The target is coiled-coil-helix-coiled-coil-helix domain-containing protein 7, from Neoptera.

Target sequence: MAKLSNPNAARLNPCLKEQEQSYECLNKNGFDHEKCEKYFDNYNTCKKFWGQVSRNRRSKGIQPYLPDVEEREKIKAEYFKNVMDN

Starting nanobody, numbered sequentially along the chain: QVQLVESGGGSVQAGGSLRLSCAASGRTSGILAMAWFRQAPGKERENVAVIVWFDGSAYYAESVKGRFTISRDNAKNTVYLQMNSLKPEDTAVYYCAAPKPGPKYRPSSSQFKYWGQGTQVTVSS

Predicted complex (target, then binder):
């Protein structure tokens, strides 16, 4: 049951794909953590990003604090497209 | 500390293509995004493209959308900028840039702390 079609899985975990990629690496490499460090880093970085989004929304009173699945691509785009030159 | 080294610049006729590379080394764990910027003589430096490291999502300036593609090779800590259908107005020094590694990322010019030395792209008509 490494992956289950749970209707709430993506709604609860914005980093589900990154988490699954980490598990896939471990399974393919006999759970050798050193070979999978980049996938762990990737998953952790994803979690930190969405955590920051949620904290910012909480500070502004915008609910839900973790954005709904349907809004995530727009919110991510707003974060990264707002990169100002210098 | 992160070091960034661009390569792949050069001269090309309008309509041609170039591919830039940016190799990152040093403390790269936790980098959230990487970006390409460019600066033409007498103009302000501008963002050209941004790639989100953890999922490969890419964002582009309107002036290059549909012609340029940013991509990454996670295993090599390398970012690429494929530039197709080049125009003379694309002539500039191209820089890759990265924010400090870590959990906090705010999209602003002050977040990009590490910069390469730049690579010249010249597009003749």
């Amino acid at each position: 049951m490494a992956k289950l079609s749970n209707p709430n899985a993506a709604r609860l975990n914005p980093c589900l794909k990154e988490q699954e990629q980490s598990y896939e690496c471990l399974n393919k490499n006999g759970f050798d953590h050193e070979k999978c460090e980049k996938y762990f880093d990737n998953y952790n970085t994803c979690k930190k990003f969405w955590g920051q989004v949620s904290r910012n929304r909480r500070s502004k009173g915008i609910q839900p604090y973790l954005p709904d699945v349907e809004e995530r691509e727009k919110i991510k785009a707003e974060y990264f497209k707002n990169v100002m030159d210098n | 500390q992160v070091q960034l080294v661009e390569s792949g610049g050069g001269s090309v006729q309008a309509g041609g293509s170039l591919r830039l590379s940016c190799a990152a080394s040093g403390r790269t764990s936790g980098i959230l995004a990487m970006a390409w910027f460019r600066q033409a003589p007498g103009k302000e430096r501008e963002n050209v493209a941004v790639i989100v490291w953890f999922d490969g999502s890419a964002y582009y300036a309107e002036s290059v959308k549909g012609r340029f593609t940013i991509s990454r090779d996670n295993a090599k800590n390398t970012v690429y900028l494929q530039m197709n259908s080049l125009k003379p107005e694309d002539t500039a020094v191209y820089y890759c840039a990265a924010p400090k590694p870590g959990p906090k990322y705010r999209p602003s010019s002050s977040q990009f702390k590490y910069w390469g030395q730049g690579t010249q792209v010249t597009v003749s008509s």

All structures and effects on binding here are computed predictions, not measurements.

## Mutant 1

The binder's CDR3 takes arginine in place of Ser108 and asparagine in place of Ser109; the serines graze target Val83 and Asn86, respectively. The predicted complex is about as tight as with the starting design, which remains the baseline. Both longer side chains still only brush the same residues.

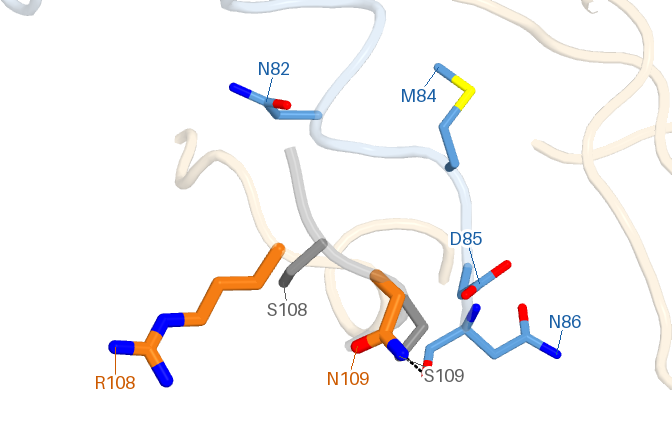
Arginine at 108 and asparagine at 109 (orange, old side chains gray) with target Asn82, Met84, Asp85 and Asn86 (blue). Only one of the repeated predictions is pictured each time, with dashes for its possible hydrogen bonds; the description keeps to bonds found in a majority of the models.

## Mutant 2

Serine goes in place of Gly30, whose CDR1 backbone hydrogen-bonds to target Asp41, and tyrosine in place of Phe112, which rests on target Val83 from CDR3. Engineered into the baseline, these mutations loosen predicted binding. Tyr112 keeps its contact, but binder positions 29 and 30 lose their hydrogen bonds to Asp41, a possible cause.

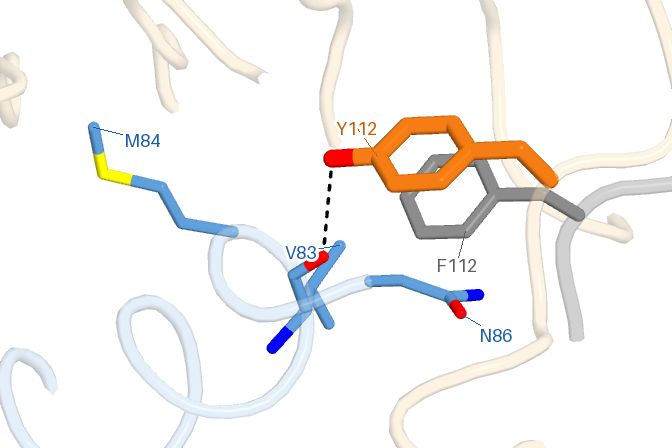
Tyrosine at 112 with target Val83, Met84 and Asn86.

## Mutant 3

Glutamate goes in place of Asp55, a CDR2 residue salt-bridged to target Lys76 near target Glu18, and leucine in place of Phe112, against target Val83. With both installed, the binder is predicted to underperform the baseline. The salt bridge survives, but Leu112 hardly reaches Val83, so lost packing may contribute.

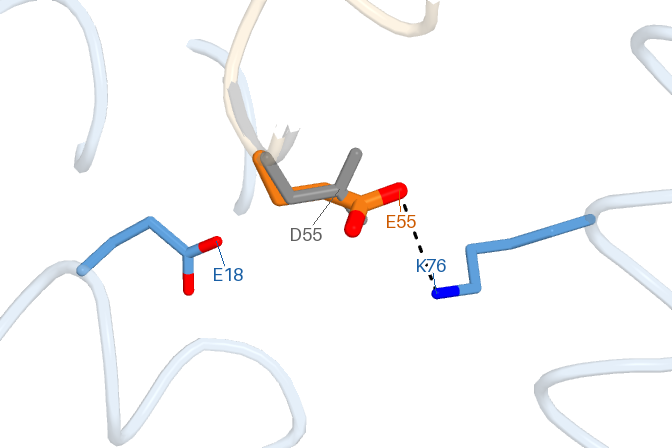
Glutamate at 55 with target Glu18 and Lys76.

## Mutant 4

Glycine goes in place of Leu32, which touches target Thr45, Phe49 and Phe80, and histidine in place of Phe54, which lies against target Glu18, Asn42, Thr45, Cys46 and Phe49. Predicted affinity trails the baseline by far. Gly32 only grazes Thr45, while the more polar His54 keeps most ring contacts. The target's hydrophobic patch is probably less well covered.

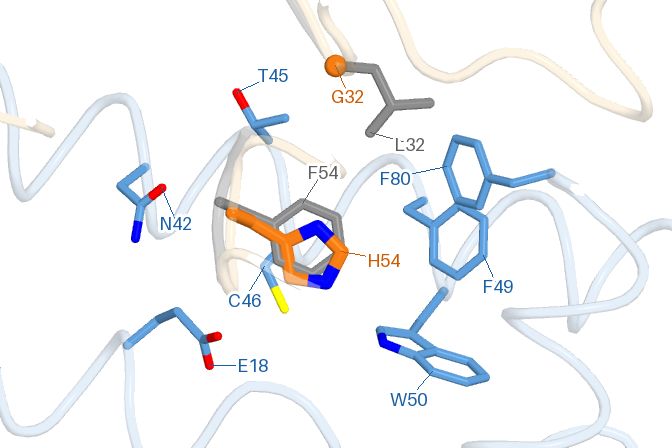
Glycine at 32 and histidine at 54 with target Thr45, Cys46, Phe49 and Phe80.

## Mutant 5

CDR2 takes glutamate in place of Ser57, hydrogen-bonded to target Lys76, and phenylalanine in place of Tyr59, against target Ala77, Phe80 and Lys81. The modelled complex is looser than with the baseline. Glu57 salt-bridges to Lys76 but approaches target Glu73, and Phe59 loses Lys81. Repulsion or lost packing may outweigh the new bridge.

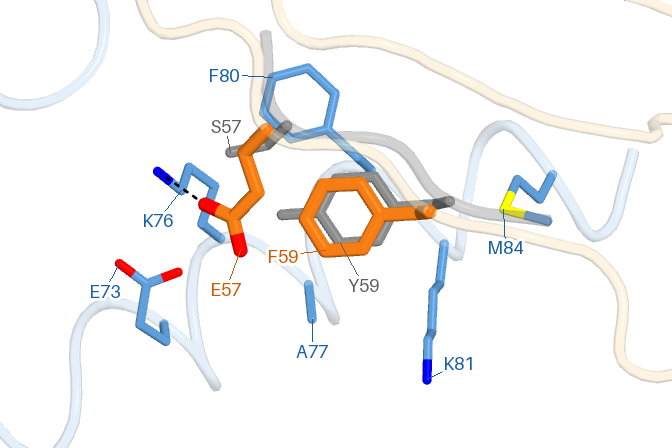
Glutamate at 57 and phenylalanine at 59 with target Glu73, Lys76, Phe80 and Lys81.

## Mutant 6

CDR3 takes glutamate in place of Gly102, which has no stable contact, and phenylalanine in place of Ser108, which grazes target Val83. The mutations tighten predicted binding, and both enter the baseline. Phe108 lies against target Thr45, Lys48, Phe49 and Gln52, while binder Glu102, Pro103 and Arg106 gain backbone hydrogen bonds to Lys48. Ring burial and these bonds plausibly anchor the loop on this helix.

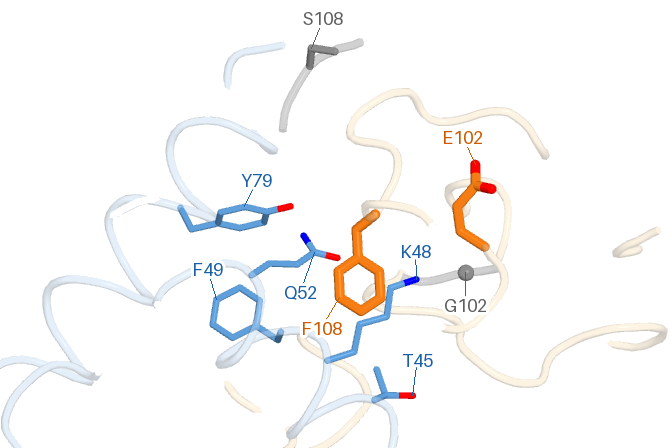
Glutamate at 102 and phenylalanine at 108 with target Thr45, Lys48, Phe49 and Gln52.

## Mutant 7

Leucine goes in place of Phe54, against target Asn42, Thr45, Cys46 and Phe49, and glutamate in place of Ser57, a partner of target Lys76. This binder is expected to underperform the baseline badly. It cannot be placed reliably on the target, so contacts offer no explanation.

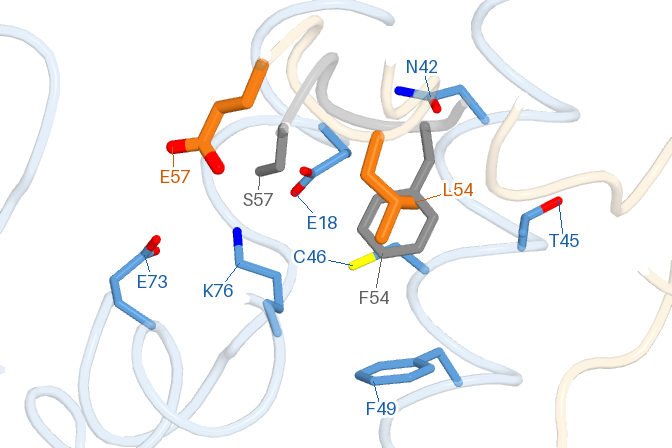
Leucine at 54 and glutamate at 57 with target Cys46, Phe49, Glu73 and Lys76.

## Mutant 8

Glutamate goes in place of Asp55, paired with target Lys76, and isoleucine in place of Phe108, which spans target Thr45 to Gln52. Computed affinity falls far below the baseline. The salt bridge persists, but Ile108 moves to target Tyr79 and Phe80, and two backbone bonds to target Lys48 disappear, suggesting a dislodged CDR3.

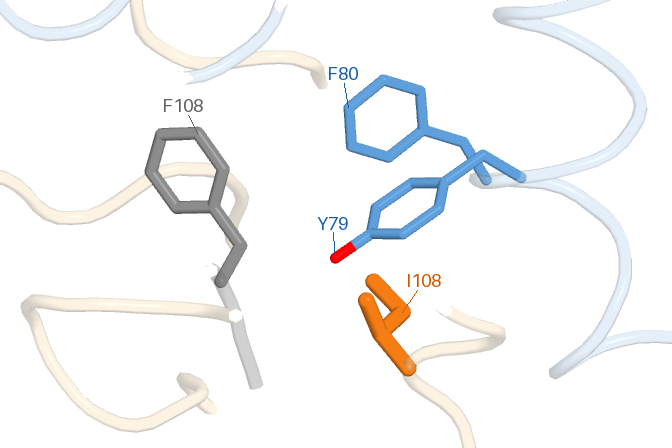
Isoleucine at 108 with target Tyr79 and Phe80.

## Mutant 9

Phenylalanine goes in place of Asp55, paired with target Lys76, and aspartate in place of Tyr59, on target Ala77 and Phe80. The predicted complex is far looser than with the baseline. No dependable pose emerges, though removing a salt bridge and putting charge on a hydrophobic surface could both hurt.

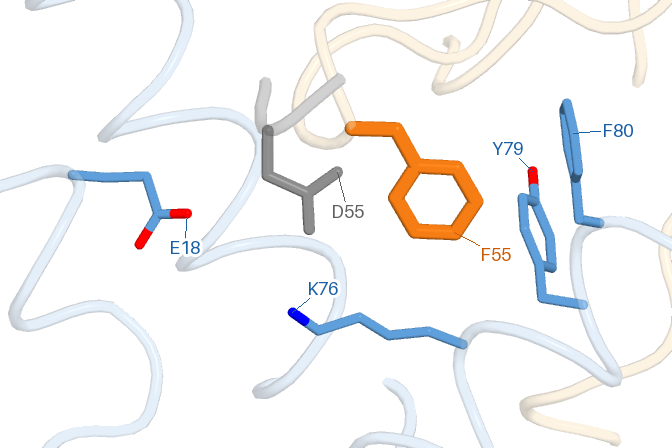
Phenylalanine at 55 with target Glu18, Lys76, Tyr79 and Phe80.

## Mutant 10

Valine goes in place of Gly30, bonded to target Asp41, and tryptophan in place of Tyr59, on target Ala77 and Phe80. In the baseline, these mutations greatly loosen modelled binding. The binder shifts, leaving Val30 without a lasting contact and Trp59 just brushing target Lys81. Added bulk at either site may be responsible.

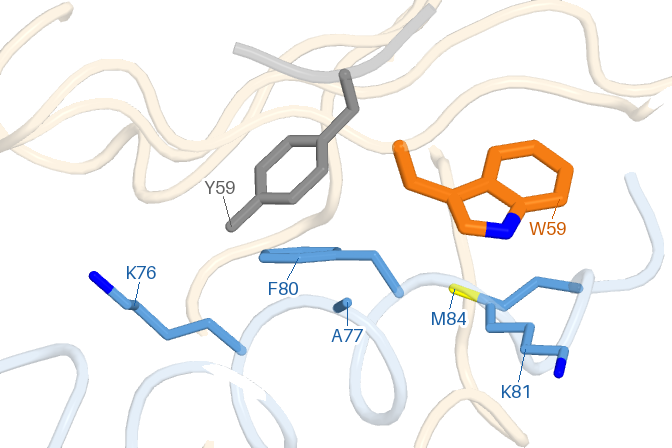
Tryptophan at 59 with target Ala77, Phe80 and Lys81.

## Mutant 11

Tyrosine goes in place of Phe54, which spans target Asn42 to Phe49, and asparagine in place of Asp55, paired with target Lys76. The binder is predicted to fall far short of the baseline. Its pose is uncertain, so a buried hydroxyl or the missing charge are only possible causes.

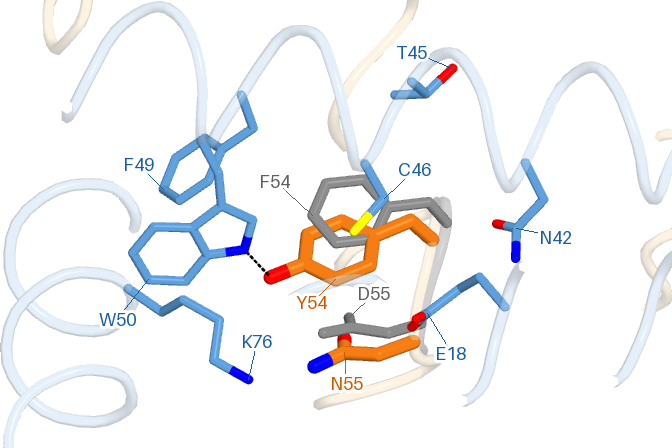
Tyrosine at 54 and asparagine at 55 with target Cys46, Phe49 and Lys76.

## Mutant 12

Proline goes in place of Glu102, backbone-bonded to target Lys48, and serine in place of Phe108, which spans target Thr45 to Gln52. Expected affinity trails the baseline. Three backbone bonds to Lys48 vanish, and Ser108 only skims target Asn82, Val83 and Asn86. New contacts elsewhere in CDR3 apparently do not compensate.

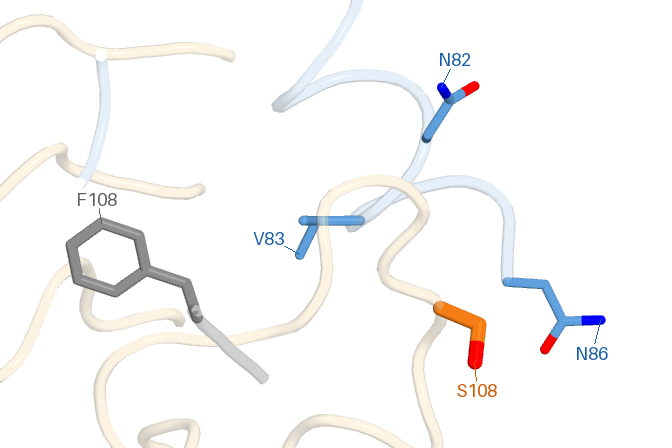
Serine at 108 with target Asn82, Val83 and Asn86.

## Mutant 13

Leucine goes in place of Asp55, paired with target Lys76, and methionine in place of Pro107, which grazes target Lys48 and Gln52. The computed complex is much looser than with the baseline. In a shifted pose, both new residues touch target Tyr79, but Lys76 loses its salt bridge and its bond to binder Ser57. Packing seems a poor substitute for these polar links.

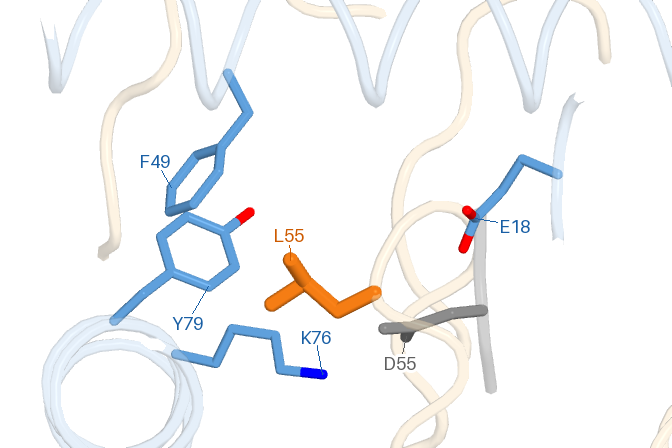
Leucine at 55 with target Glu18, Phe49, Lys76 and Tyr79.

## Mutant 14

CDR3 takes methionine in place of Pro99, which has no stable contact, and serine in place of Phe108, which spans target Thr45 to Gln52. The mutations tighten predicted binding, and both enter the baseline. The binder repositions, with Met99 against target Val83 and Ser108 hydrogen-bonded to the backbone of target Asn86. Since Ser108 also appears in mutant 12, the difference plausibly reflects methionine's hydrophobic reach, the absence of Pro102, or both.

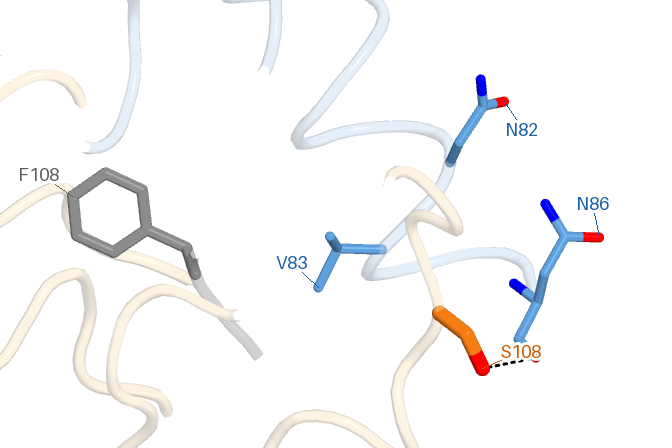
Serine at 108 with target Asn82, Val83 and Asn86.

## Mutant 15

Histidine goes in place of Ser29, which grazes target Asp41, and methionine in place of Ser109, backbone-bonded to target Val83. The binder is predicted to match the baseline, which stands. His29 stays peripheral, while Met109 adds contact with target Asn86 and keeps the backbone bond, which probably needs no particular side chain.

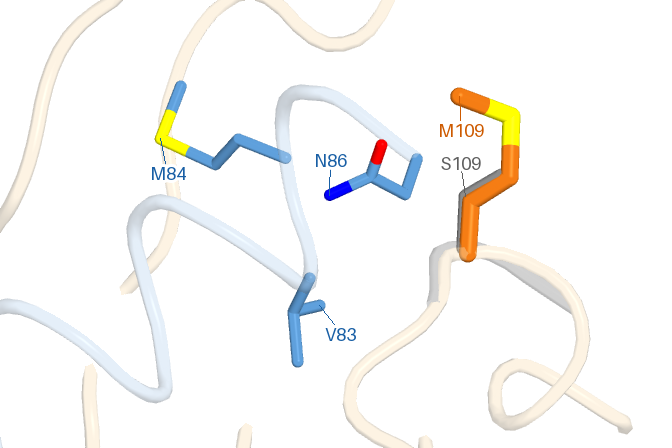
Methionine at 109 with target Val83, Met84 and Asn86.

## Mutant 16

Glycine goes in place of Asp55, paired with target Lys76, and valine in place of Phe112, on target Val83. Modelled affinity lies far below the baseline. Gly55 cannot form the salt bridge and Val112 has no lasting contact; either loss could explain the drop.

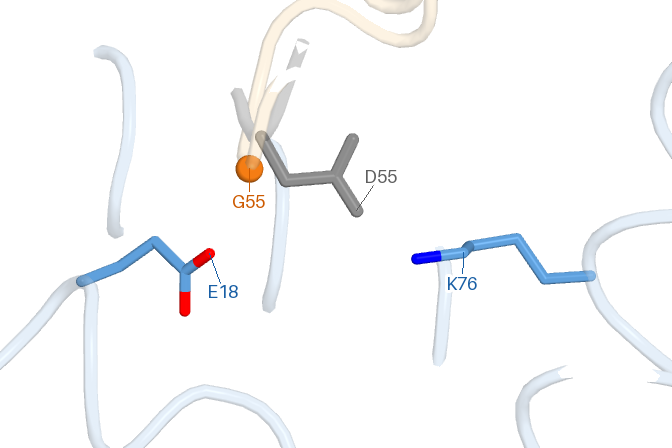
Glycine at 55 with target Glu18 and Lys76.

## Mutant 17

Proline goes in place of Trp53, which brushes target Asn42, and glycine in place of Glu102, now backbone-bonded to target Gln52. The predicted complex is about as tight as with the baseline, which is kept. Both contacts persist, suggesting that the glutamate side chain matters little in this pose.

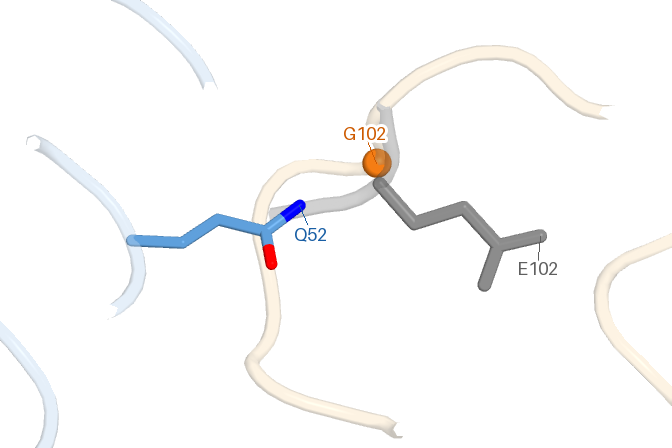
Glycine at 102 with target Gln52.

## Mutant 18

Tryptophan goes in place of Tyr59, on target Ala77 and Phe80, and leucine in place of Ser108, bonded to target Asn86. The mutations preserve predicted binding and are not carried forward. Trp59 adds target Lys76 and Lys81, and Leu108 trades a hydrogen bond for packing. This tolerance casts suspicion on Val30 in mutant 10, although the baseline differs.

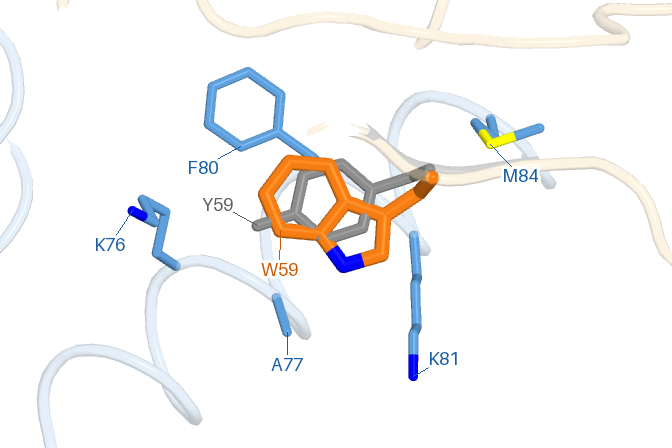
Tryptophan at 59 with target Lys76, Ala77, Phe80 and Lys81.

## Mutant 19

CDR3 takes lysine in place of Arg106, which lacks a stable contact, and asparagine in place of Gln111, hydrogen-bonded to target Tyr79. The binder is expected to match the baseline, which stands. Both new residues only skim Tyr79, so that hydrogen bond seems dispensable.

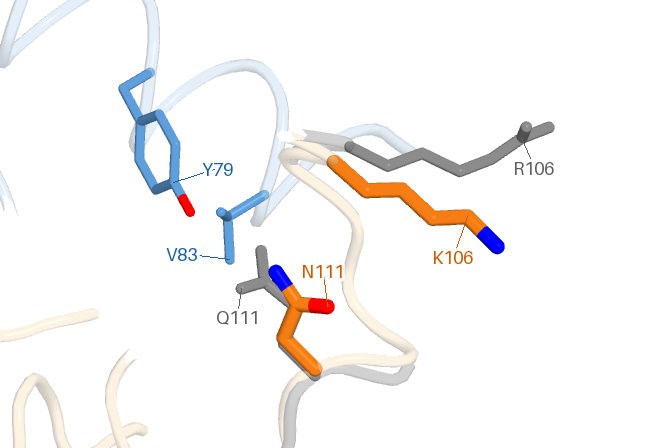
Lysine at 106 and asparagine at 111 with target Tyr79 and Val83.

## What the target wants

The best design is mutant 14, which differs from the start by methionine in place of Pro99 and glutamate in place of Gly102. Its interface is confidently modelled, and its predicted binding is far better than the starting design's.

Final sequence: QVQLVESGGGSVQAGGSLRLSCAASGRTSGILAMAWFRQAPGKERENVAVIVWFDGSAYYAESVKGRFTISRDNAKNTVYLQMNSLKPEDTAVYYCAAMKPEPKYRPSSSQFKYWGQGTQVTVSS

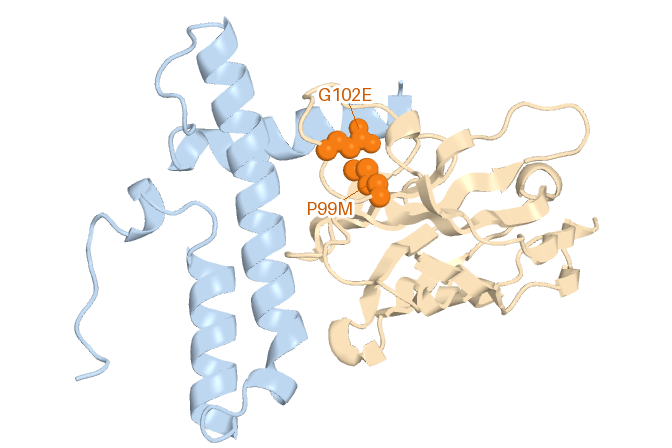
The final complex, target pale blue and binder pale orange, with binder Met99 and Glu102 as orange spheres.

Mutations always come in pairs here, so preferences at single positions are inferences. The predictions favor a hydrophobic center: binder Leu32 and Phe54 on target Thr45 and Phe49, binder Val52 and an aromatic residue at 59 on target Phe80, and binder Met99 and Phe112 on target Val83. Around it, they favor binder Asp55 and Ser57 as short polar partners for target Lys76, and binder Gly30 beside target Asp41. In the final pose, binder positions 29, 53, 102, 106, 108, 109 and 111 tolerate the substitutions tried.

The predictions disfavor enlarging binder Gly30, adding acids at 57 or 59, and replacing Phe54, Asp55 or Phe112, even with close chemical relatives.